Designing a nanobody against P53 and DNA damage-regulated protein 1

A helical surface that mixes charged and greasy side chains poses an awkward chemical problem. A binder gains by covering the greasy parts, but any charge it shields from water needs a new partner. The site here, on P53 and DNA damage-regulated protein 1 from Plakobranchidae, is such a surface, with acidic and basic residues interspersed among leucines, valines and a tyrosine.

The target sequence, which may be one domain of the protein: MENHQKISSILYEVKLKESQIRSVKNDISRLKDEVENLKLEEMWCYDPTGKRIVPTAEEQAAEISQNLAEYPHLVEDTVKALLQKKLDLQNDLDELRQKSSEIDPFS

The starting nanobody: QVQLQESGGGLVQAGGSLRLSCAASGSSSTIFLMGWYRQAPGKQREFVAISLPSSEAYAGSVKGRFTISRDNAKNTVYLQMNSLEPEDTAVYYCNVKHDRRPYWGQGTQVTVSA

Predicted structure:
């Protein structure tokens, strides 16, 4: 009676897992880009001779340098945890696909 | 300009539960990265949990026991800590990333007695 409904339910769950995996991938990419942008922002504080480009920006440059000392470590921790979540989601997805492949849609 | 207000720490016996809260003020937009770190006496500060708008992740030592959640309308993050162990004793720090800057709370003490 209900094999096509079981398959449809599993396919819905597959879509949810795929969406969650995309969100995790996007979050990882965004975090890595933010670290790169912070490095670029620090470079903008100095001319090629190492002198500050804007004297009144000393507090901004010091804040950016302090963030560079700290923020990449926070991102590394977060990315490691997100990669594990992605692995868990992929394992869930593989199990759902296996269940779907074992169901005869014409029973 | 983001200011953090932590609450919910205290003394609890092993096996007990606590819920930490951290409210962020001074931002007109949803904060992307909100989370918790902790530091035990004589140890380095370590990652506990992180919340993004649609994702969350945990350190292995707390996975399955701690749950992070957020209320985006209040820019508030929560940490539900269950099955607490003496090794969870630490100062817990709220951490928020906004405008590519990290912000830290003052910390709240969690003490788990045997």
């Amino acid at each position: 009676m209900e094999n096509h409904q079981k398959i449809s339910s599993i396919l819905y769950e597959v879509k949810l897992k795929e969406s969650q995996i995309r969100s995790v991938k996007n979050d990882i990419s965004r975090l890595k880009d933010e670290v790169e942008n912070l490095k670029l922002e620090e470079m903008w504080c100095y001319d090629p001779t190492g002198k500050r480009i804007v004297p009144t920006a000393e507090e901004q440059a010091a804040e950016i340098s302090q963030n560079l000392a700290e923020y990449p470590h926070l991102v590394e921790d977060t990315v490691k945890a997100l990669l594990q979540k992605k692995l868990d989601l992929q394992n869930d997805l593989d199990e759902l696909r296996q269940k779907s492949s074992e169901i005869d849609p014409f029973s | 300009q983001v200011q953090l207000q932590e609450s919910g720490g205290g003394l609890v016996q092993a096996g007990g539960s606590l819920r930490l809260s951290c409210a962020a003020s001074g931002s007109s937009s949803t904060i992307f990265l909100m989370g918790w770190y902790r530091q035990a006496p004589g140890k380095q500060r370590e990652f506990v949990a992180i919340s993004l708008p649609s994702s969350e992740a945990y350190a292995g030592s707390v996975k399955g026991r701690f749950t992070i959640s957020r209320d985006n309308a209040k820019n508030t993050v929560y940490l539900q800590m269950n099955s607490l162990e003496p090794e969870d004793t630490a100062v817990y720090y709220c951490n928020v990333k906004h405008d590519r800057r990290p912000y830290w709370g003052q910390g709240t003490q969690v003490t788990v007695s045997a």

All structures and outcomes here are computed rather than measured, so real binding may differ. Residues are numbered sequentially along each chain, without an antibody numbering scheme. Every swap is in the nanobody, whose three binding loops are CDR1, CDR2 and CDR3. Each design is compared with the parent sequence, meaning the best one so far.

1. What happens with Ala57Val in CDR2 and Arg100Pro in CDR3? Result: The calculation disfavors the pair. In the parent sequence, Ala57 rests against the target's Ala81, while Arg100 lies along Glu34 and Asn37 and forms a salt bridge with Glu41. Valine adds bulk, and proline removes a charge and restricts the backbone. The variant cannot be placed reliably on the target, and either swap could be responsible.

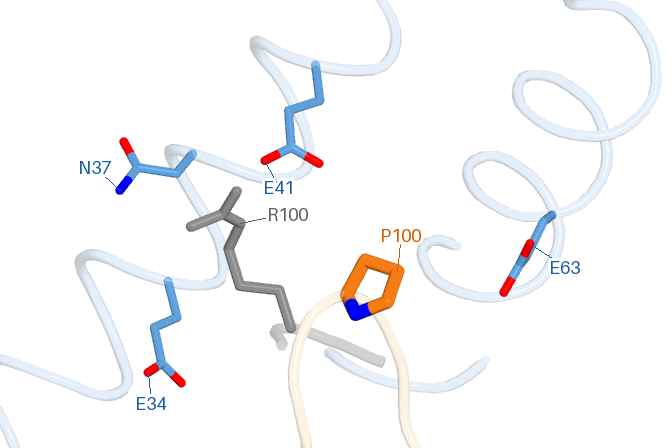
Arg100Pro laid onto the parent pose near Glu34, Asn37 and Glu41, with the old side chain gray, the new one orange and target residues blue. Each close-up shows one of several predicted models, with close polar atoms joined by dashes; a bond that most other predictions lack is treated as absent in the text.

2. How does Pro102Lys in CDR3 fare? Result: It is disfavored. Pro102 sits against the target's Asn67, and with lysine there the predicted binding mode becomes uncertain. The rigid proline ring may help shape the loop in a way a flexible side chain cannot.

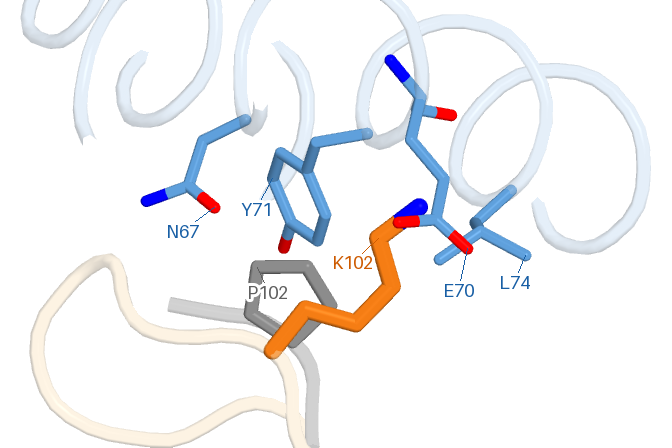
Pro102Lys laid onto the parent pose near the target's Asn67, Glu70, Tyr71 and Leu74.

3. What does Leu52Phe do in CDR2? Result: The calculation disfavors it. Leu52 fits against the target's Asp27 and Leu82, whereas the phenylalanine variant finds no dependable orientation. Both side chains are hydrophobic, which suggests a problem of size or shape.

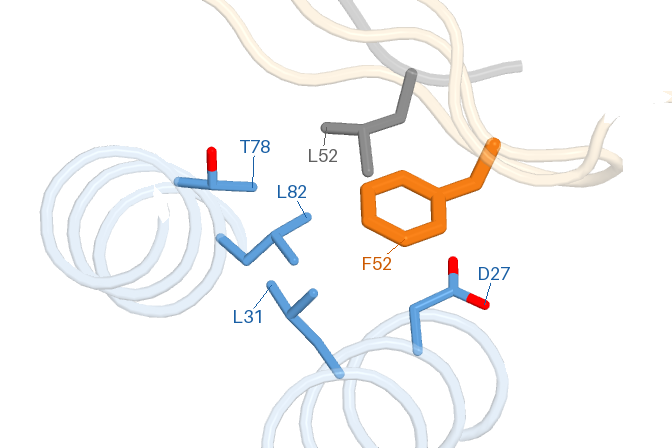
Leu52Phe with the target's Asp27, Leu31, Thr78 and Leu82.

4. What is the effect of Lys97Leu in CDR3? Result: This swap is strongly favored, and the design becomes the parent sequence. Lys97 forms a salt bridge with the target's Glu34 and leans on Tyr71. Leucine gives up the bridge but keeps the ring contact, probably sparing the cost of partly burying a charge. Elsewhere, the binder's Ser54 gains contact with Ser23 and a backbone hydrogen bond to Asp27, and its Tyr37 settles against Asp77, although its Leu33 leaves Leu31.

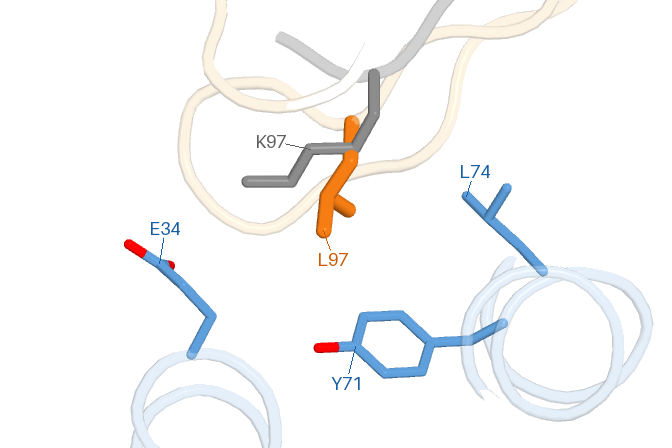
Lys97Leu with the target's Glu34, Tyr71 and Leu74.

5. What comes of Leu52Tyr and Ser54Thr, both in CDR2? Result: The pair is strongly disfavored. Tyr52 keeps leucine's contact with the target's Asp27 but abandons Thr78 and Leu82 for Leu31 and Arg30, hydrogen bonding to the arginine. Thr54 still bonds to Asp27 but no longer meets Ser23. The binder's Phe32 loses Leu31 and Glu34, so the new ring may be crowding it out.

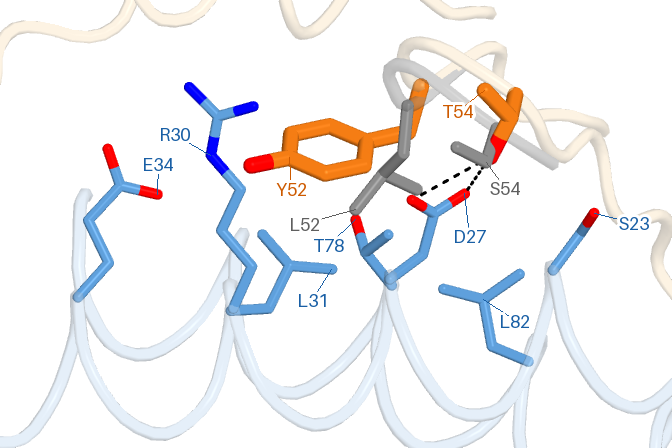
Leu52Tyr and Ser54Thr with the target's Ser23, Asp27, Arg30, Leu31, Thr78 and Leu82.

6. Does Arg101Asn in CDR3 change anything? Result: The calculation is essentially indifferent, and the parent sequence stays. Arg101 pairs with the target's Glu63 in the starting design but has no lasting partner in this parent. Asparagine finds none either, so there seems little to lose or gain.

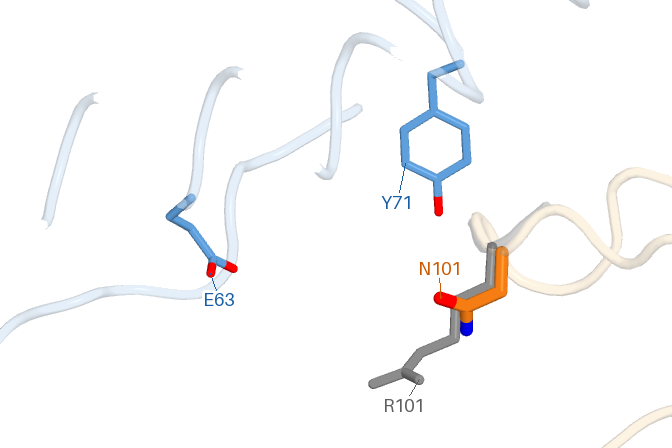
Arg101Asn with the target's Glu63 and Tyr71.

7. How about Tyr58Ser in CDR2 with Arg100Glu in CDR3? Result: This design is disfavored. Neither residue at position 58 engages the target consistently. Arg100 lies against the target's Leu38 and Glu41, while Glu100 hydrogen bonds to Asn37 but brings its negative charge close to Glu34 and Glu41. Repulsion is a likely cost, though the two swaps cannot be separated.

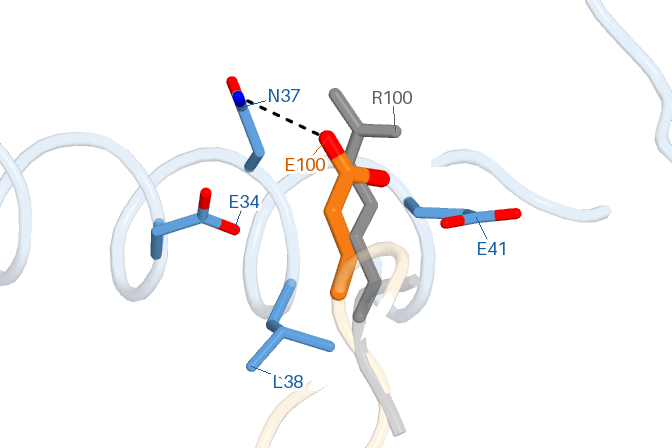
Arg100Glu with the target's Glu34, Asn37, Leu38 and Glu41.

8. What follows from Phe32Pro in CDR1 and Ser55Arg in CDR2? Result: The calculation strongly disfavors them. Phe32 covers the target's Arg30, Leu31 and Glu34, and Ser55 touches Val24 and hydrogen bonds to Asp27. The variant yields no trustworthy complex. Losing a broad aromatic face could explain that, as could forcing a long side chain into a serine's space.

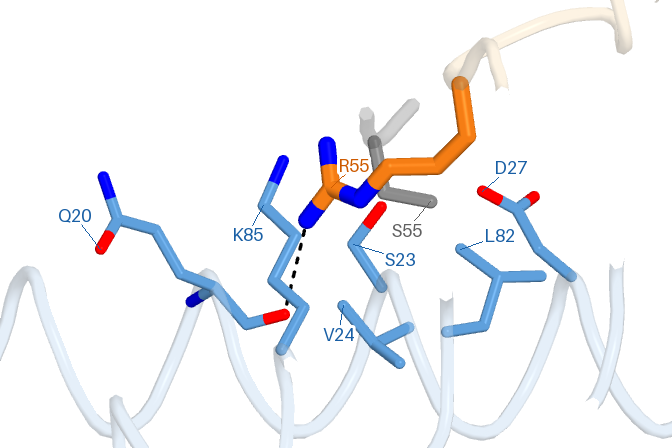
Ser55Arg with the target's Ser23, Val24, Asp27, Leu82 and Lys85.

9. Where do Glu56Leu in CDR2 and Arg101Gln in CDR3 lead? Result: They are disfavored. Glu56 holds the target's Lys85 through both a backbone hydrogen bond and a salt bridge, and leucine retains only the former. The binder's Ser55 also slips off Val24. Position 101 has no regular partner before or after, and asparagine is tolerated there, so the missing salt bridge is the likelier cause.

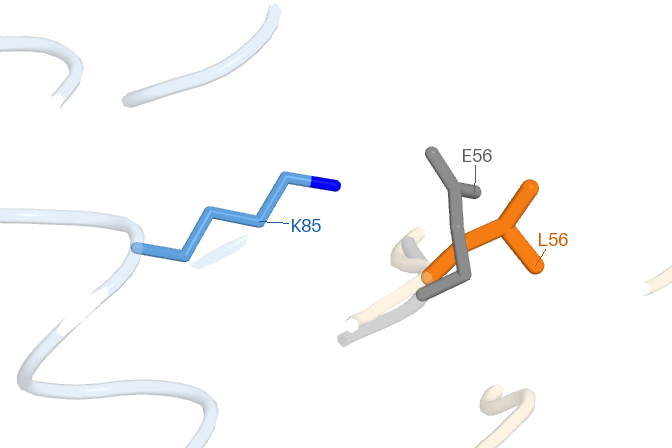
Glu56Leu with the target's Lys85.

10. What do Phe32Tyr in CDR1 and Tyr58Pro in CDR2 do together? Result: The calculation favors them, and both join the parent sequence. Tyr32 keeps its ring against the target's Arg30 and Leu31, leaves Glu34 and adds a hydrogen bond to Asp27. Pro58 only grazes Ala81, where tyrosine has no stable contact. The binder's Leu97 and Trp104 close onto Leu74, while its Ser54 loses Ser23 and Asp27. The hydroxyl is an appealing explanation, but this design cannot divide the credit.

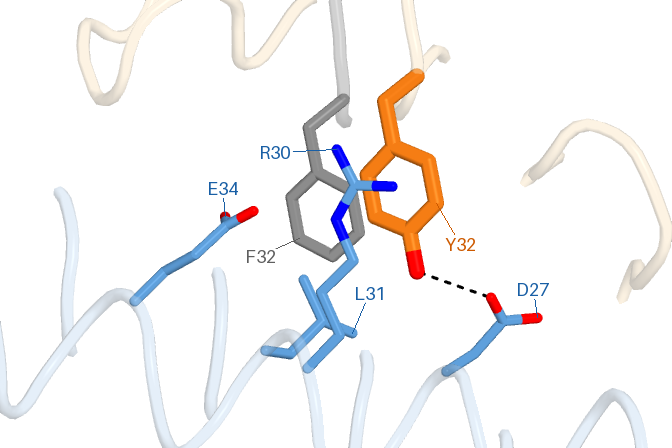
Phe32Tyr with the target's Asp27, Arg30, Leu31 and Glu34.

11. How does CDR2 respond to Leu52Ile and Ser55Leu? Result: The combination is disfavored. Ile52 keeps leucine's partners, the target's Asp27 and Leu82. Leu55 trades serine's hydrogen bond to Asp27 for greasy contact with Ala81 and Leu82. The nanobody shifts, loosening its Tyr37 from Asp77 and its Phe47 from Ala81, and breaking the backbone bond from its Glu56 to Lys85. The new packing appears to come at the expense of the wider fit.

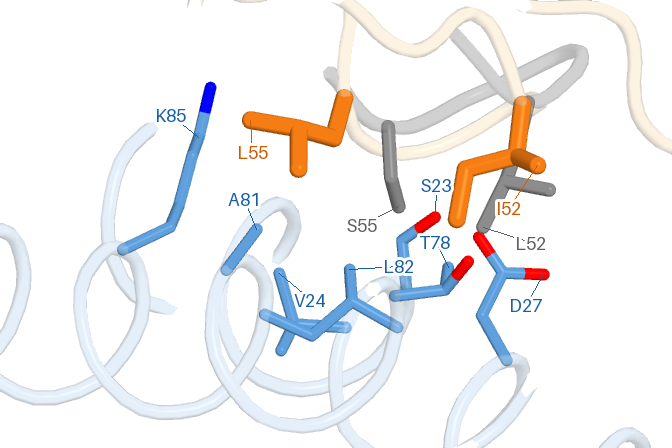
Ser55Leu and Leu52Ile with the target's Asp27, Ala81, Leu82 and Lys85.

12. What about Ser55Met in CDR2 with Arg101Lys in CDR3? Result: These swaps are strongly disfavored. Met55 drops the bond to the target's Asp27 and reaches Ala81, Leu82 and Lys85. Arg101 bridges to Glu63 again in this parent, and lysine preserves that while losing Asn67. The binder's Tyr37 and Phe47 stop packing against Asp77, and its Glu56 loses the backbone bond to Lys85. The resemblance to design 11 points toward bulk at position 55.

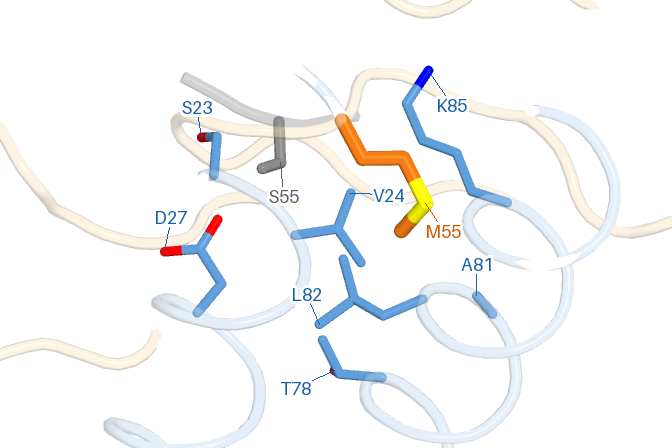
Ser55Met with the target's Asp27, Ala81, Leu82 and Lys85.

13. What is the outcome of Glu56Arg in CDR2 and Arg101Pro in CDR3? Result: The calculation strongly disfavors this design. The swaps remove the partners of two charged target residues, Lys85 and Glu63, and no convincing binding arrangement emerges. Arg56 would put a positive charge beside Lys85, and Pro101 may distort its loop, but their separate effects are unknown.

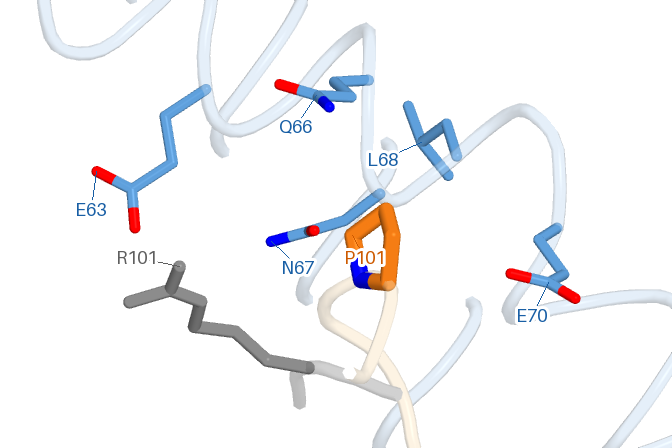
Arg101Pro laid onto the parent pose near the target's Glu63, Gln66, Asn67 and Glu70.

14. How do Ile50Val in CDR2 and Arg100Leu in CDR3 fare? Result: They are favored, and both are carried into the parent sequence. Val50 keeps isoleucine's contact with the target's Thr78 using one carbon fewer. Arg100 bridges to Glu41 and touches Tyr71, whereas Leu100 lies against Glu34 and Leu38. Nonpolar packing may be worth more here than an exposed salt bridge, although valine could also contribute.

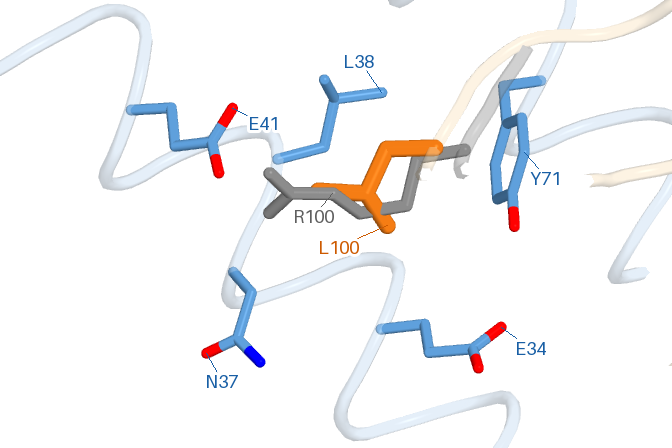
Arg100Leu with the target's Glu34, Leu38, Glu41 and Tyr71.

15. What happens with Tyr32Phe in CDR1 and His98Gln in CDR3? Result: The design is neither favored nor disfavored, so the parent sequence is kept. Phe32 loses the hydrogen bond to the target's Asp27 but holds Arg30 and Leu31 and regains Glu34. The binder's Ser55 adds a backbone bond to Asp27, and position 98 stays unengaged. This suggests that the ring matters more than its hydroxyl, tempering the obvious reading of design 10.

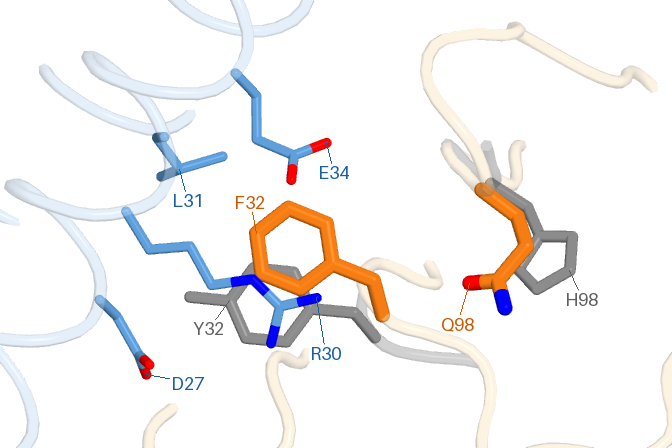
Tyr32Phe and His98Gln with the target's Asp27, Arg30, Leu31 and Glu34.

16. What do Ser54Gly in CDR2 and Arg101Gly in CDR3 bring? Result: The pair is strongly disfavored. Position 54 only skims the target either way. Gly101 loses the salt bridge to the target's Glu63, and the binder's neighboring Leu100 comes away from Glu34 and Leu38. Since asparagine at 101 costs nothing in an earlier parent, added loop flexibility may matter alongside the lost charge.

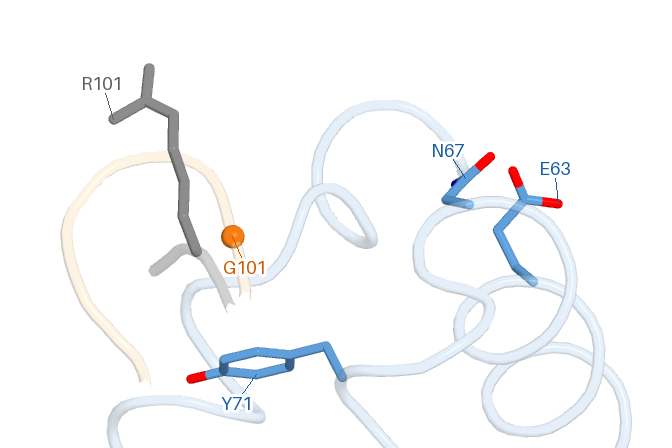
Arg101Gly with the target's Glu63, Asn67 and Tyr71.

17. What is the effect of Tyr32His in CDR1 with Leu97Pro in CDR3? Result: The calculation disfavors it. His32 sustains none of tyrosine's contacts with the target's Asp27, Arg30 and Leu31. Pro97 still meets Tyr71 and Leu74, but CDR3 contacts rearrange, with Leu100 gaining a backbone bond to Asn67 as Pro102 leaves that residue. The smaller, more polar ring at 32 is a plausible cause, and proline may share the blame.

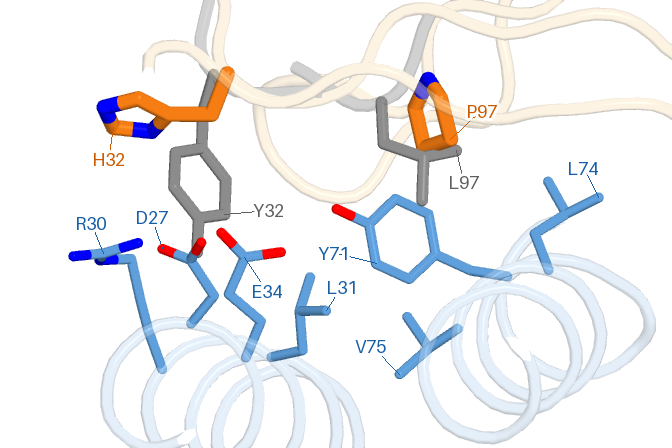
Leu97Pro and Tyr32His with the target's Asp27, Arg30, Leu31, Tyr71 and Leu74.

18. How does Leu52Tyr in CDR2 behave alone? Result: It is strongly disfavored. As in design 5, tyrosine stays against the target's Asp27 but leaves Leu82 for Arg30 and Leu31. The binder's Tyr32 loses Leu31 and its bond to Asp27, and its Glu56 loses the salt bridge to Lys85. This swap suffices for a large predicted penalty, apparently because two rings compete for one patch.

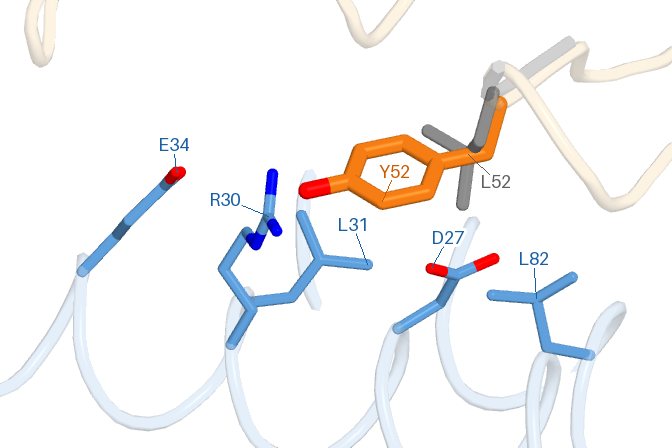
Leu52Tyr with the target's Asp27, Arg30, Leu31 and Leu82.

The best sequence overall is design 14, which carries Phe32Tyr, Ile50Val, Tyr58Pro, Lys97Leu and Arg100Leu. The calculation strongly favors it over the start and models its interface with confidence.

Its sequence: QVQLQESGGGLVQAGGSLRLSCAASGSSSTIYLMGWYRQAPGKQREFVAVSLPSSEAPAGSVKGRFTISRDNAKNTVYLQMNSLEPEDTAVYYCNVLHDLRPYWGQGTQVTVSA

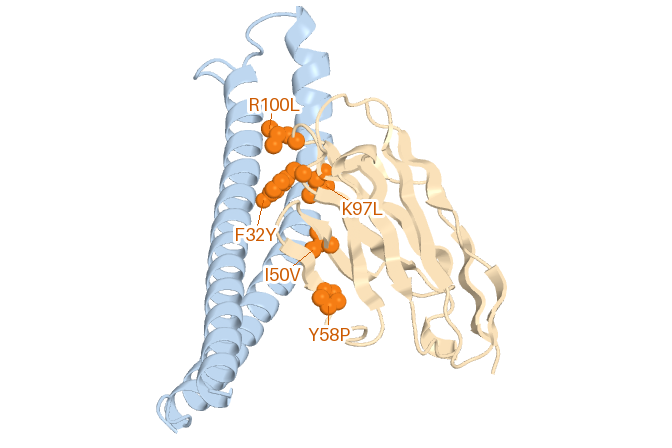
The whole final complex, with the target pale blue, the nanobody pale orange and side chains that differ from the start as orange spheres.

So what does this target want? The predictions favor hydrophobic side chains in CDR3, most clearly leucine at 97 against the target's Tyr71 and Leu74. Leucine at 100 against Leu38 is also favored, at least alongside valine at 50 against Thr78. Position 32 suits tyrosine or phenylalanine over Arg30 and Leu31. In CDR2, the preferred residues are leucine at 52 between Asp27 and Leu82, a small serine at 55 bonding to Asp27, and glutamate at 56 facing Lys85. Proline at 102 is worth keeping against Asn67, while Arg101's bridge to Glu63 comes and goes.

The nanobody's framework supplies further modelled contacts that no swap tests: Tyr37, Phe47 and Trp104 line the target helix from Glu70 to Ala81, while Arg45 pairs with the target's Glu70 and Lys63 with its Asp88.

The predictions argue most directly against aromatic rings at 52 and lysine at 97 or 102. Paired swaps also caution against bulk at 55, proline or histidine at 32, negative charge at 100, loss of the acid at 56, and new prolines or glycines in CDR3.